# Editing a helical minibinder against a UrcA family protein

The target was a UrcA family protein from Alphaproteobacteria, and the sequence used may represent only one domain of it.

Target sequence: MKKTVLLAGALLASLQSHAVTAQSLPRYDVKAHCREVAAFGGAFSESTMDGCMQMEQSAYDQLKRTFPDLSASMRKHCDEVASFGGHGSYSTLQGCIQMEQSSARRNAGTEFKY

Starting design, a 72-residue minibinder: MTSAEKESVEIRLAIIMAYYESAGGKLDRKGLDGVISMLFYLLSLVKKNKNPDKELEKEVEENLKAFKKLRQ

Modelled complex:
């Protein structure tokens, strides 16, 4: 008697549908931002451009999931922070949000003592 | 500088430092040039402000100096 070994067709889980776009997420000109950084201080650096774009893409992909759930005031504040200098940066936006959320958690537990 | 402007510069500086640390403090010459380029850009943002924060400017300049020394 032979047991048929079913190859587990890997359900490589998978194909992330491009589900929800970042409807409230600001549209920054990331290429312009990264080109400005890569050109600053001398000749254009392809490795700086590549590193900048990768950091921005990683931040953007995470923000798509979380940004719509933030309060309007946090979204506005951190957009201001991320947009300083012109084009905007998603890695800066993400950093601002992380700091604001951390502070909000601390404030919820803080009481003033005289 | 406004509180939002200072926060932006501080966050960007932290991102640059995290990038360097994630490489184990071992960037090649091209990587160091990238960090130096990012720090120059950041310094320009502080310096062209109407009311630059002198402590923040000094912090960015000190980091720039340190990475230039590593670059040689």
């Amino acid at each position: 008697m032979k047991k048929t070994v079913l190859l587990a067709g890997a359900l490589l889980a998978s194909l992330q549908s491009h589900a929800v776009t970042a409807q409230s997420l600001p549209r920054y000109d990331v290429k312009a931002h990264c080109r400005e950084v890569a050109a600053f201080g001398g000749a254009f650096s392809e490795s700086t451009m590549d590193g900048c774009m990768q950091m921005e893409q990683s931040a953007y992909d995470q923000l798509k999931r979380t940004f719509p759930d933030l309060s309007a005031s946090m979204r506005k504040h951190c957009d201001e922070v991320a947009s300083f200098g012109g084009h905007g940066s998603y890695s800066t936006l993400q950093g601002c949000i992380q700091m604001e959320q951390s502070s909000a958690r601390r404030n919820a537990g803080t009481e003033f003592k005289y | 500088m406004t509180s939002a402007e200072k926060e932006s510069v501080e966050i960007r500086l932290a991102i640059i430092m995290a990038y360097y640390e994630s490489a184990g403090g071992k960037l090649d010459r091209k990587g160091l040039d990238g960090v130096i380029s990012m720090l120059f850009y950041l310094l320009s943002l502080v310096k062209k402000n109407k009311n630059p924060d002198k402590e923040l400017e000094k912090e960015v300049e000190e980091n720039l100096k340190a990475f230039k020394k590593l670059r040689q």

All structures and binding outcomes described here were computed, and none was measured in an experiment.

The site was mostly helical. On one side, the binder's first helix lay against target H77, V81 and the loop residue F84, and crossed a patch formed by target T92, G95, C96 and M99. On the other, the binder's second helix met target E36, V37 and the loop residue F40.

Each round changed one or two binder residues in the best design so far, called the parent sequence, and was judged against it.

## Round 1: E5N and I11W

With E5N and I11W in place, predicted binding fell sharply. In the first helix, binder E5 had rested against target F84, while I11 had fitted against target T92, G95, C96 and M99. The variant could not be placed reliably on the target, so there were no new contacts to inspect. Tryptophan is much larger than isoleucine and may have overfilled the patch, but the simultaneous edit at position 5 left the cause open. Neither edit was kept.

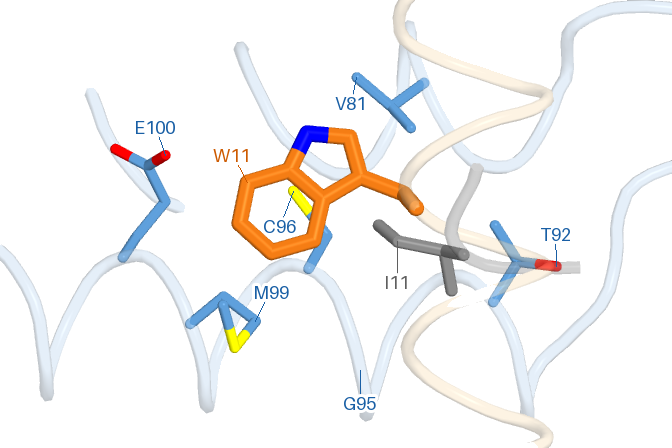
The I11W edit near target T92, G95, C96 and M99, with the old side chain in gray, the new one in orange and target residues in blue. Only one of the repeated predictions is pictured each time, with dashes for its possible hydrogen bonds; the description keeps to bonds found in a majority of the models.

## Round 2: A4F

When it came to A4F, modelled binding got much worse. Binder A4, near the start of the first helix, had only grazed target V81, and with phenylalanine there no dependable complex emerged. A light contact can look like room for a bigger side chain, but this position probably lacked space for a rigid ring. Alanine stayed.

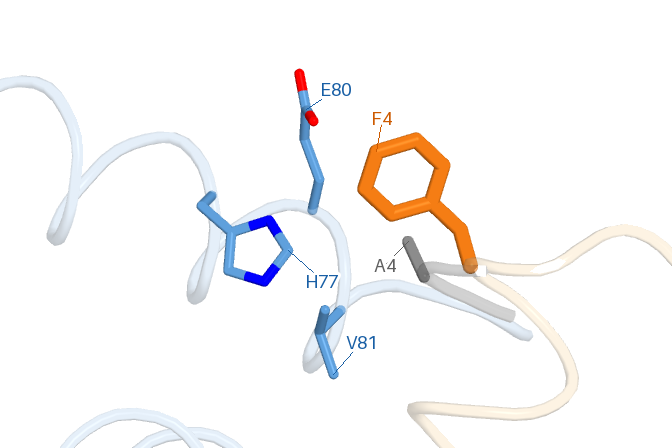
The A4F edit beside target H77, E80 and V81.

## Round 3: F40K

Upon the F40K edit, the complex was predicted to form far more readily. Binder position 40, in the second helix, faced a target residue that happened to share its number, F40. Both the old phenylalanine and the new lysine lay against that ring.

Lysine can make such a contact with its hydrocarbon stem while leaving its charged tip in water. The contact partner was unchanged, however, so the contacts did not explain the size of the gain. F40K entered the parent sequence.

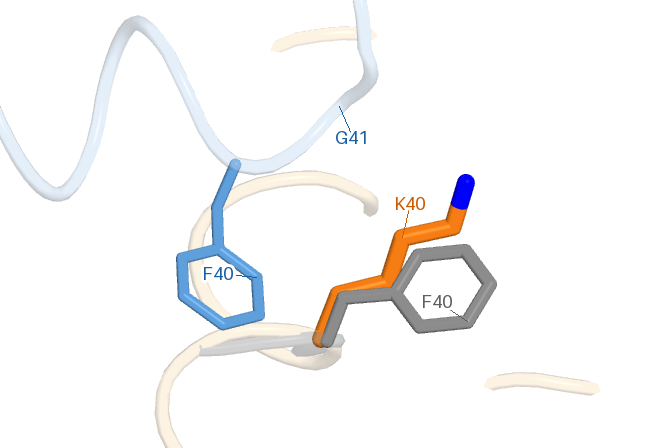
The binder's F40K edit beside target F40 and G41.

## Round 4: M38L

With M38L in place, computed binding was stronger than for the parent sequence. Both methionine and leucine at this second-helix position touched target V37. Leucine is branched, less flexible and well suited to helices, so it may have offered the valine a better-defined nonpolar surface. The gain came even though binder R12 lost its hydrogen bond to the backbone of target A82. M38L was carried forward.

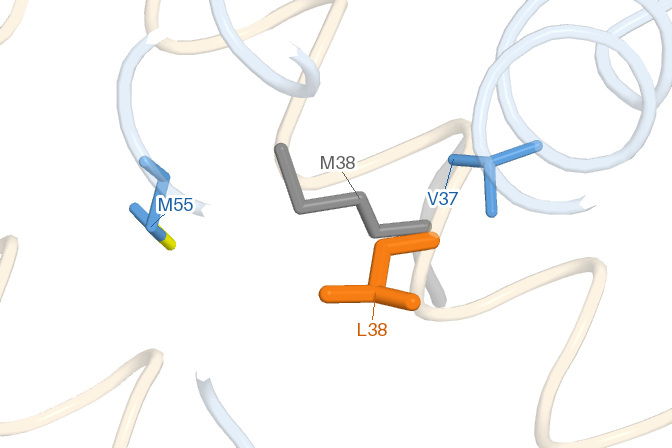
The M38L edit near target V37 and M55.

## Round 5: E7V and G34H

Together, E7V and G34H were a loss for predicted binding. Binder E7, in the first helix, had hydrogen-bonded to target H77 and leaned on V81, although it also sat near the like charge of target E100. Valine kept the V81 contact and removed the charge, but could not make the hydrogen bond.

In the second helix, binder G34 had scarcely reached target T48, whereas histidine lay against both T48 and G51. Elsewhere, binder S37 gained contact with target V37, and binder A4 lost contact with target E80. The missing bond to H77 was a plausible cause of the decline, though the paired edits could not be separated. Both were dropped.

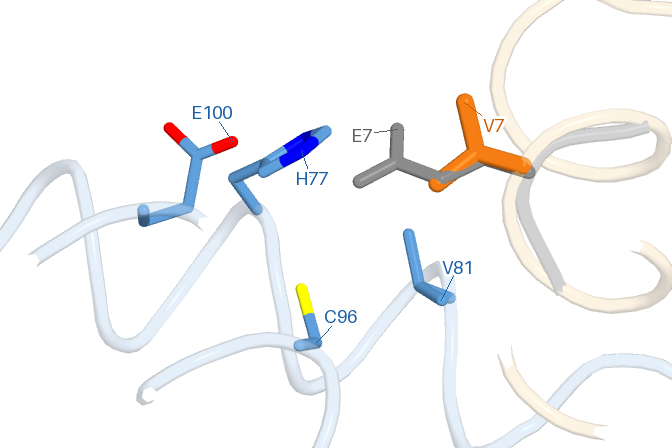
The E7V edit among target H77, V81, C96 and E100.

## Round 6: E7A

The E7A variant's predicted affinity for the target decreased greatly. Like valine, alanine still touched target V81 but gave up the hydrogen bond to H77. A new contact between binder I15 and target M55 did not make up the difference.

Because this edit stood alone, it showed that the glutamate mattered in the model. Its bond to H77 was apparently worth more than any relief from removing a negative charge near target E100. The parent sequence kept E7.

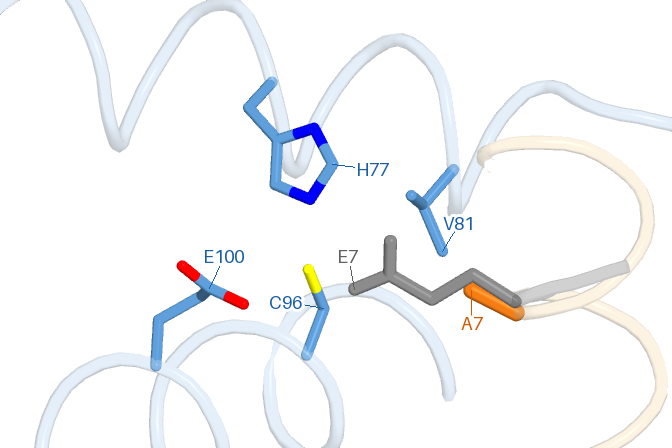
The E7A edit among target H77, V81, C96 and E100.

## Round 7: K6I

With K6I in place, modelled binding stayed about level. Although binder position 6 was next to E7 in sequence, neither lysine nor isoleucine there made a lasting contact with the target. Successive residues in a helix point about a hundred degrees apart, so immediate neighbours can play very different roles. The edit was not adopted.

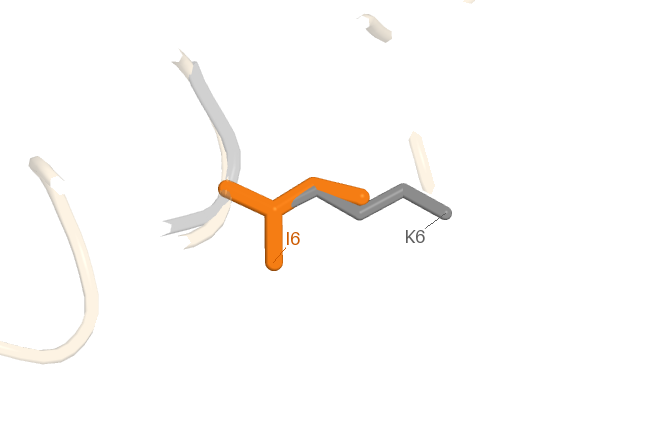
The K6I edit, with no target residue close enough to be drawn.

## Round 8: E7P

As for E7P, computed binding got far worse. Binder E7 had engaged target H77 and V81, and the proline variant yielded no trustworthy bound arrangement. Proline could not supply the glutamate's hydrogen bond, and its lack of a backbone NH may also have disturbed the first helix. The parent sequence was unchanged.

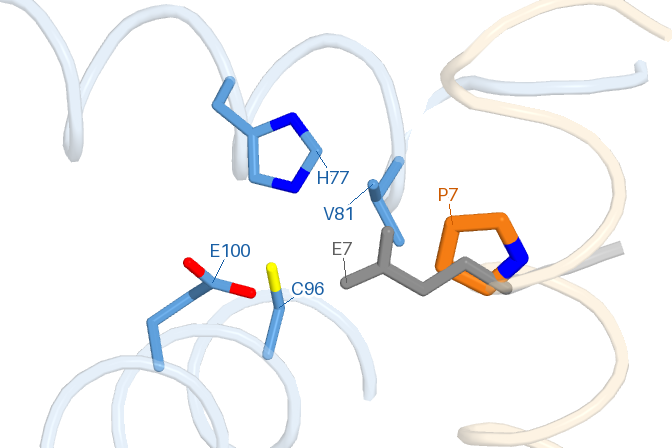
The E7P edit near target H77, V81, C96 and E100.

## Round 9: A4Y

Upon the A4Y edit, the complex was expected to form much less readily. In the parent sequence, binder A4 rested on target E80. Tyrosine reached target H77, E80 and V81 and hydrogen-bonded to E80, which looked attractive locally. Farther along the helix, however, binder I15 lost its contact with target S91.

Taken with A4F, this suggested that a large ring at position 4 interfered with the seating of the first helix. Added contacts at one residue did not guarantee a better interface overall, and the edit was discarded.

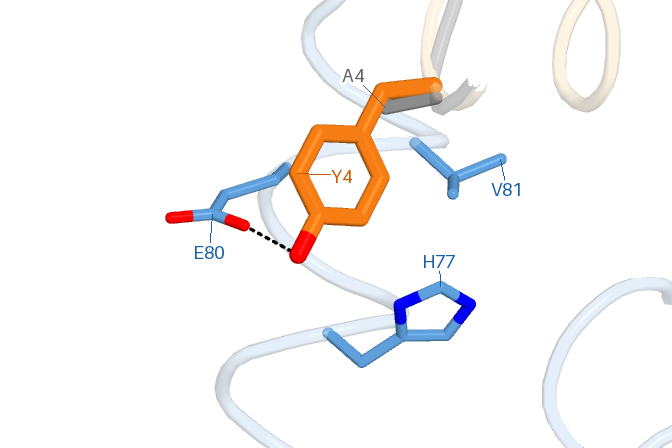
The A4Y edit beside target H77, E80 and V81.

## Round 10: V9F

With V9F in place, predicted binding was far weaker than for the parent sequence. Binder V9, in the first helix, had touched target F84. Two phenylalanine rings can pack well together, but this variant had no reliable modelled position on the target. Crowding was a reasonable guess, since binder E5, S8 and L45 already gathered around F84. Valine was retained.

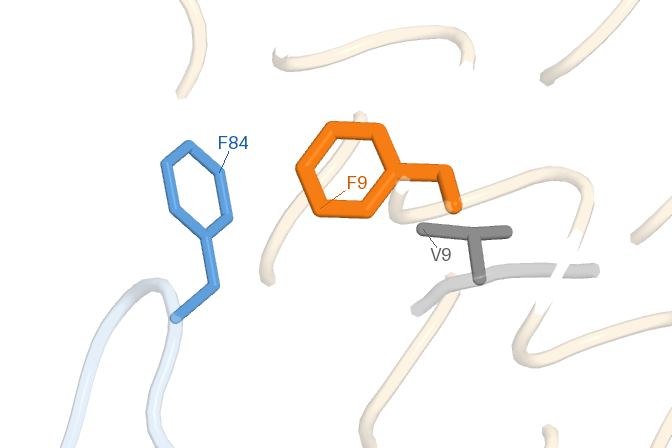
The V9F edit beside target F84.

## Round 11: I11V and G34L

The pair I11V and G34L was a gain for modelled binding. Valine, a carbon shorter than isoleucine, preserved the contacts of binder position 11 with target T92, G95, C96 and M99. At binder position 34, the glycine that had just brushed target T48 gave way to a leucine lying against target G51 and C52. A target glycine has no side chain and leaves a shallow surface that a nonpolar partner can cover.

The first helix also changed its contacts. Binder E7 now packed against target H77, and I15 reached target T92 and G95, while V9 left target F84. The smaller valine may have let that helix settle closer, and leucine may have both added buried surface and steadied the second helix. Neither edit was tested alone, so the credit belonged to the pair. Both entered the parent sequence.

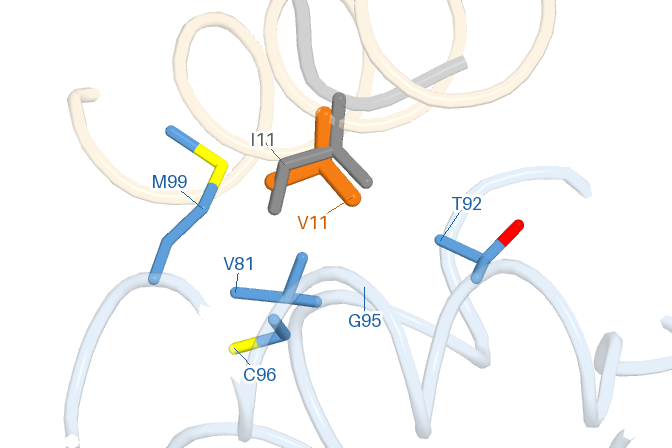
The I11V edit among target V81, T92, G95, C96 and M99.

## Round 12: L34A and S44E

The predicted affinity of the variant carrying L34A and S44E decreased steeply. Alanine at binder position 34 touched target T48 but no longer covered G51 and C52, and binder L38 lost contact with target M55. Farther along the second helix, glutamate at position 44 lay against target F40, as serine had.

The loss of nonpolar packing fitted the idea that leucine was useful at position 34. A negative charge beside the target's aromatic ring could also have contributed, and neither edit was kept.

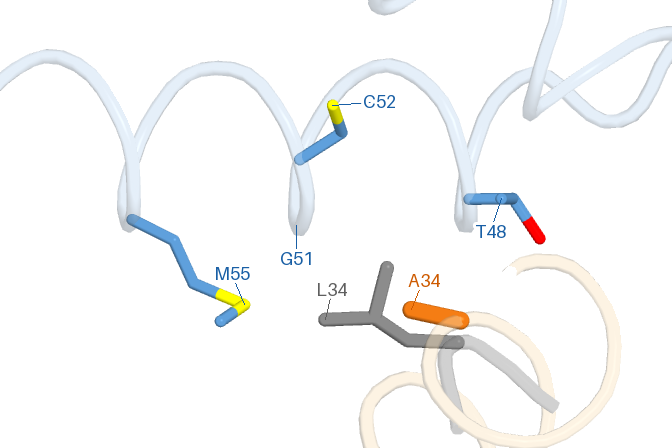
The L34A edit near target T48, G51, C52 and M55.

## Round 13: K54P

With K54P in place, computed binding held roughly level. Binder position 54 lay in the third helix and had no persistent target contact with either residue. Proline was presumably tolerated here because the position was off the interface, unlike position 7. With no advantage shown, lysine remained.

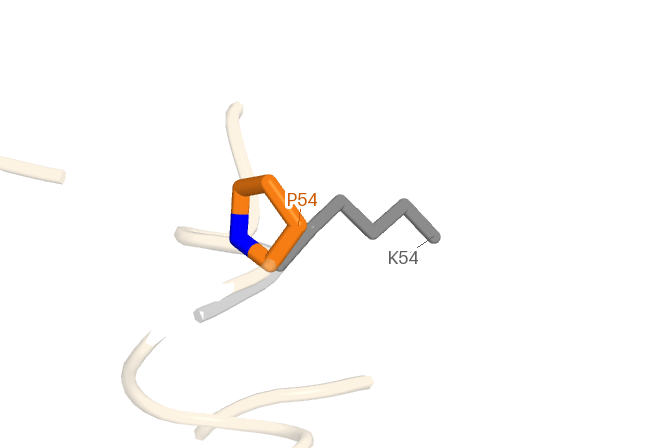
The K54P edit, with no target residue near enough to be shown.

## Round 14: V11N

When it came to V11N, predicted binding got much worse. Binder V11 had covered target T92, G95, C96 and M99. Asparagine touched only C96, forming a hydrogen bond to its backbone. Contacts also disappeared between binder A4 and target E80, binder I15 and target T92, and binder Y41 and target E36.

An amide is costly to remove from water, and the new bond probably could not repay both that cost and the lost packing on a largely nonpolar patch. Valine stayed.

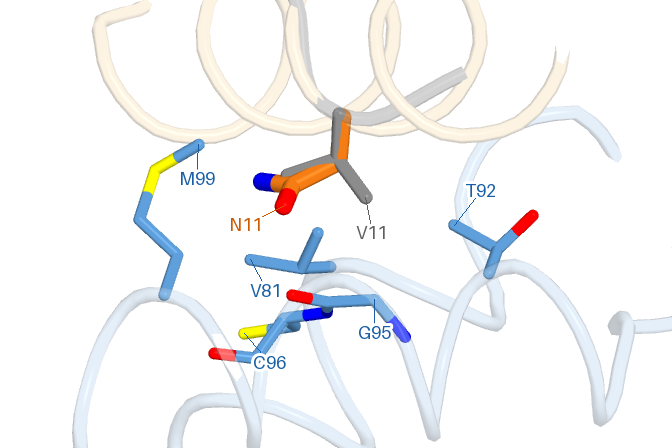
The V11N edit among target V81, T92, G95, C96 and M99.

## Round 15: S44N and Q72A

Upon the edits S44N and Q72A, the complex was predicted to form about as readily as before. Asparagine kept the contact of binder position 44 with target F40. Position 72, at the binder's C-terminus, had no stable contact before or after. Target M55 gained binder L34 as a partner and lost binder Y19, a reshuffling with no evident net effect. The edits were not carried forward.

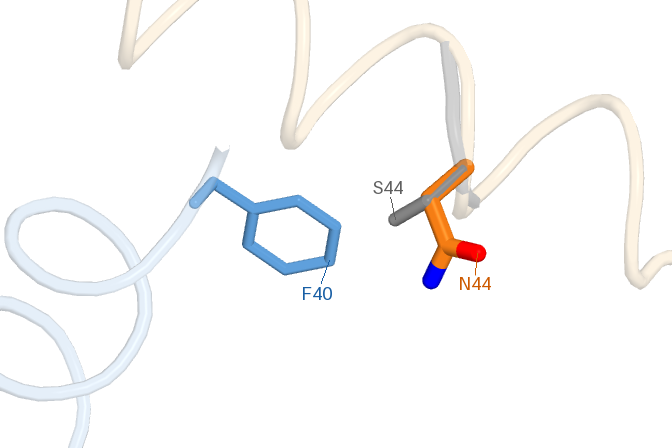
The S44N edit beside target F40.

## Round 16: S37A

With S37A in place, modelled binding was about the same as for the parent sequence. Binder S37, in the second helix, had hydrogen-bonded to the backbone of target V37 and F40 in the starting design, but by this stage it simply rested against V37. Alanine did the same, which suggested that the hydroxyl was dispensable. Serine was left in place.

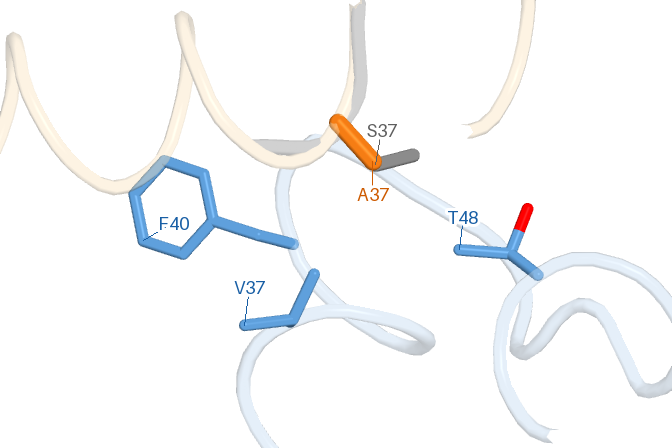
The S37A edit near target V37, F40 and T48.

## Round 17: S37A and S44N

The combination of S37A and S44N was essentially neutral for predicted binding. Binder position 37 still touched target V37, and position 44 still touched target F40. These conservative edits preserved the existing contacts and showed no benefit from being combined, so the parent sequence stood.

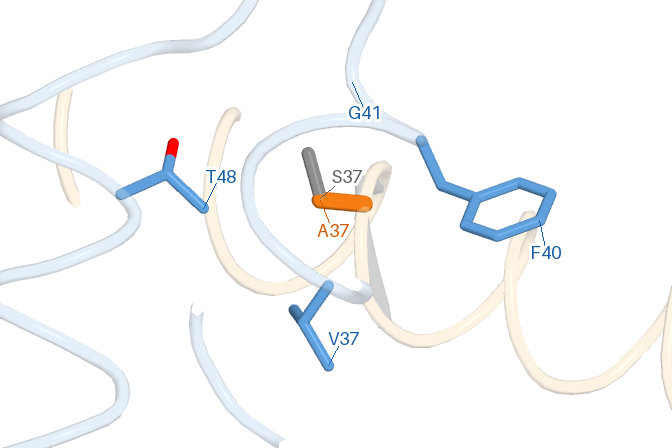
The S37A edit near target V37, F40, G41 and T48.

## Round 18: R12T and K40Y

The computed affinity of the variant with R12T and K40Y was roughly maintained. Binder R12, in the first helix, had hydrogen-bonded to the backbone of target F84 and lain against T92. The shorter threonine lost the bond and hardly reached T92. Meanwhile, tyrosine at binder position 40 kept the contact with target F40 and extended to G41, and binder Y41 gained contact with target H33.

A loss on one helix may have offset a gain on the other, or both edits may have mattered little. The result also cautioned against reading round 3 as a general penalty on aromatic residues at position 40. Neither edit was adopted.

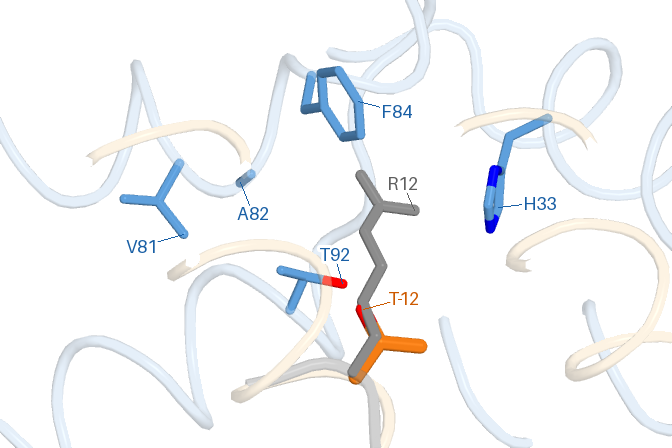
The R12T edit near target V81, A82, F84 and T92.

## The final design

The best design was the parent sequence established in round 11, carrying I11V, G34L, M38L and F40K. Its predicted binding was far better than that of the starting design, and its interface was modelled with confidence.

Final sequence: MTSAEKESVEVRLAIIMAYYESAGGKLDRKGLDLVISLLKYLLSLVKKNKNPDKELEKEVEENLKAFKKLRQ

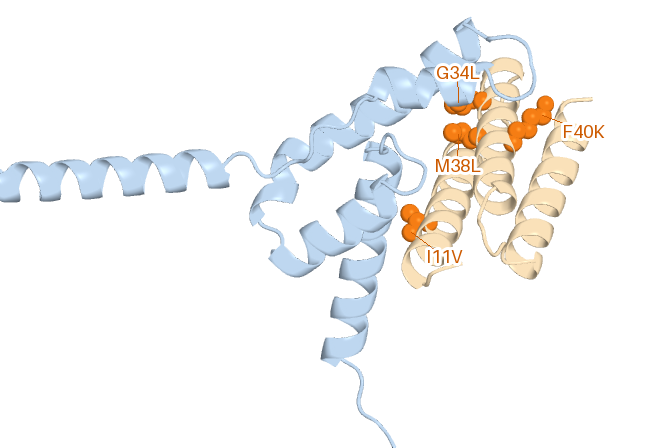
The whole final complex, with the target in pale blue, the binder in pale orange and the side chains that differ from the start as orange spheres.

## What this target wants from a binder

On the binder's first helix, the predictions favored a glutamate at position 7 to hydrogen-bond with target H77, despite the nearby E100. They also favored a compact nonpolar residue at position 11 against target T92, G95, C96 and M99. Binder I15 extended that packing, while S8 and R12 bonded to the target backbone at V81 and F84, although R12 could be replaced when K40Y accompanied the edit.

On the second helix, the predictions favored leucine at position 38 against target V37 and M55, and lysine over phenylalanine at position 40 against target F40. Leucine at position 34, covering target G51 and C52, was supported only by paired edits. Binder Y41, L45 and a salt bridge from K30 to target D50 also contributed contacts but were never varied. Position 37 accepted serine or alanine, position 44 accepted serine or asparagine, and positions 6, 54 and 72 tolerated the edits tried.

The predictions argued against aromatic rings at binder positions 4 and 9, against removing E7, and against asparagine at position 11, with tryptophan there also suspect. Overall, they favored modestly sized side chains that fitted the target closely and preserved the hydrogen bond to H77.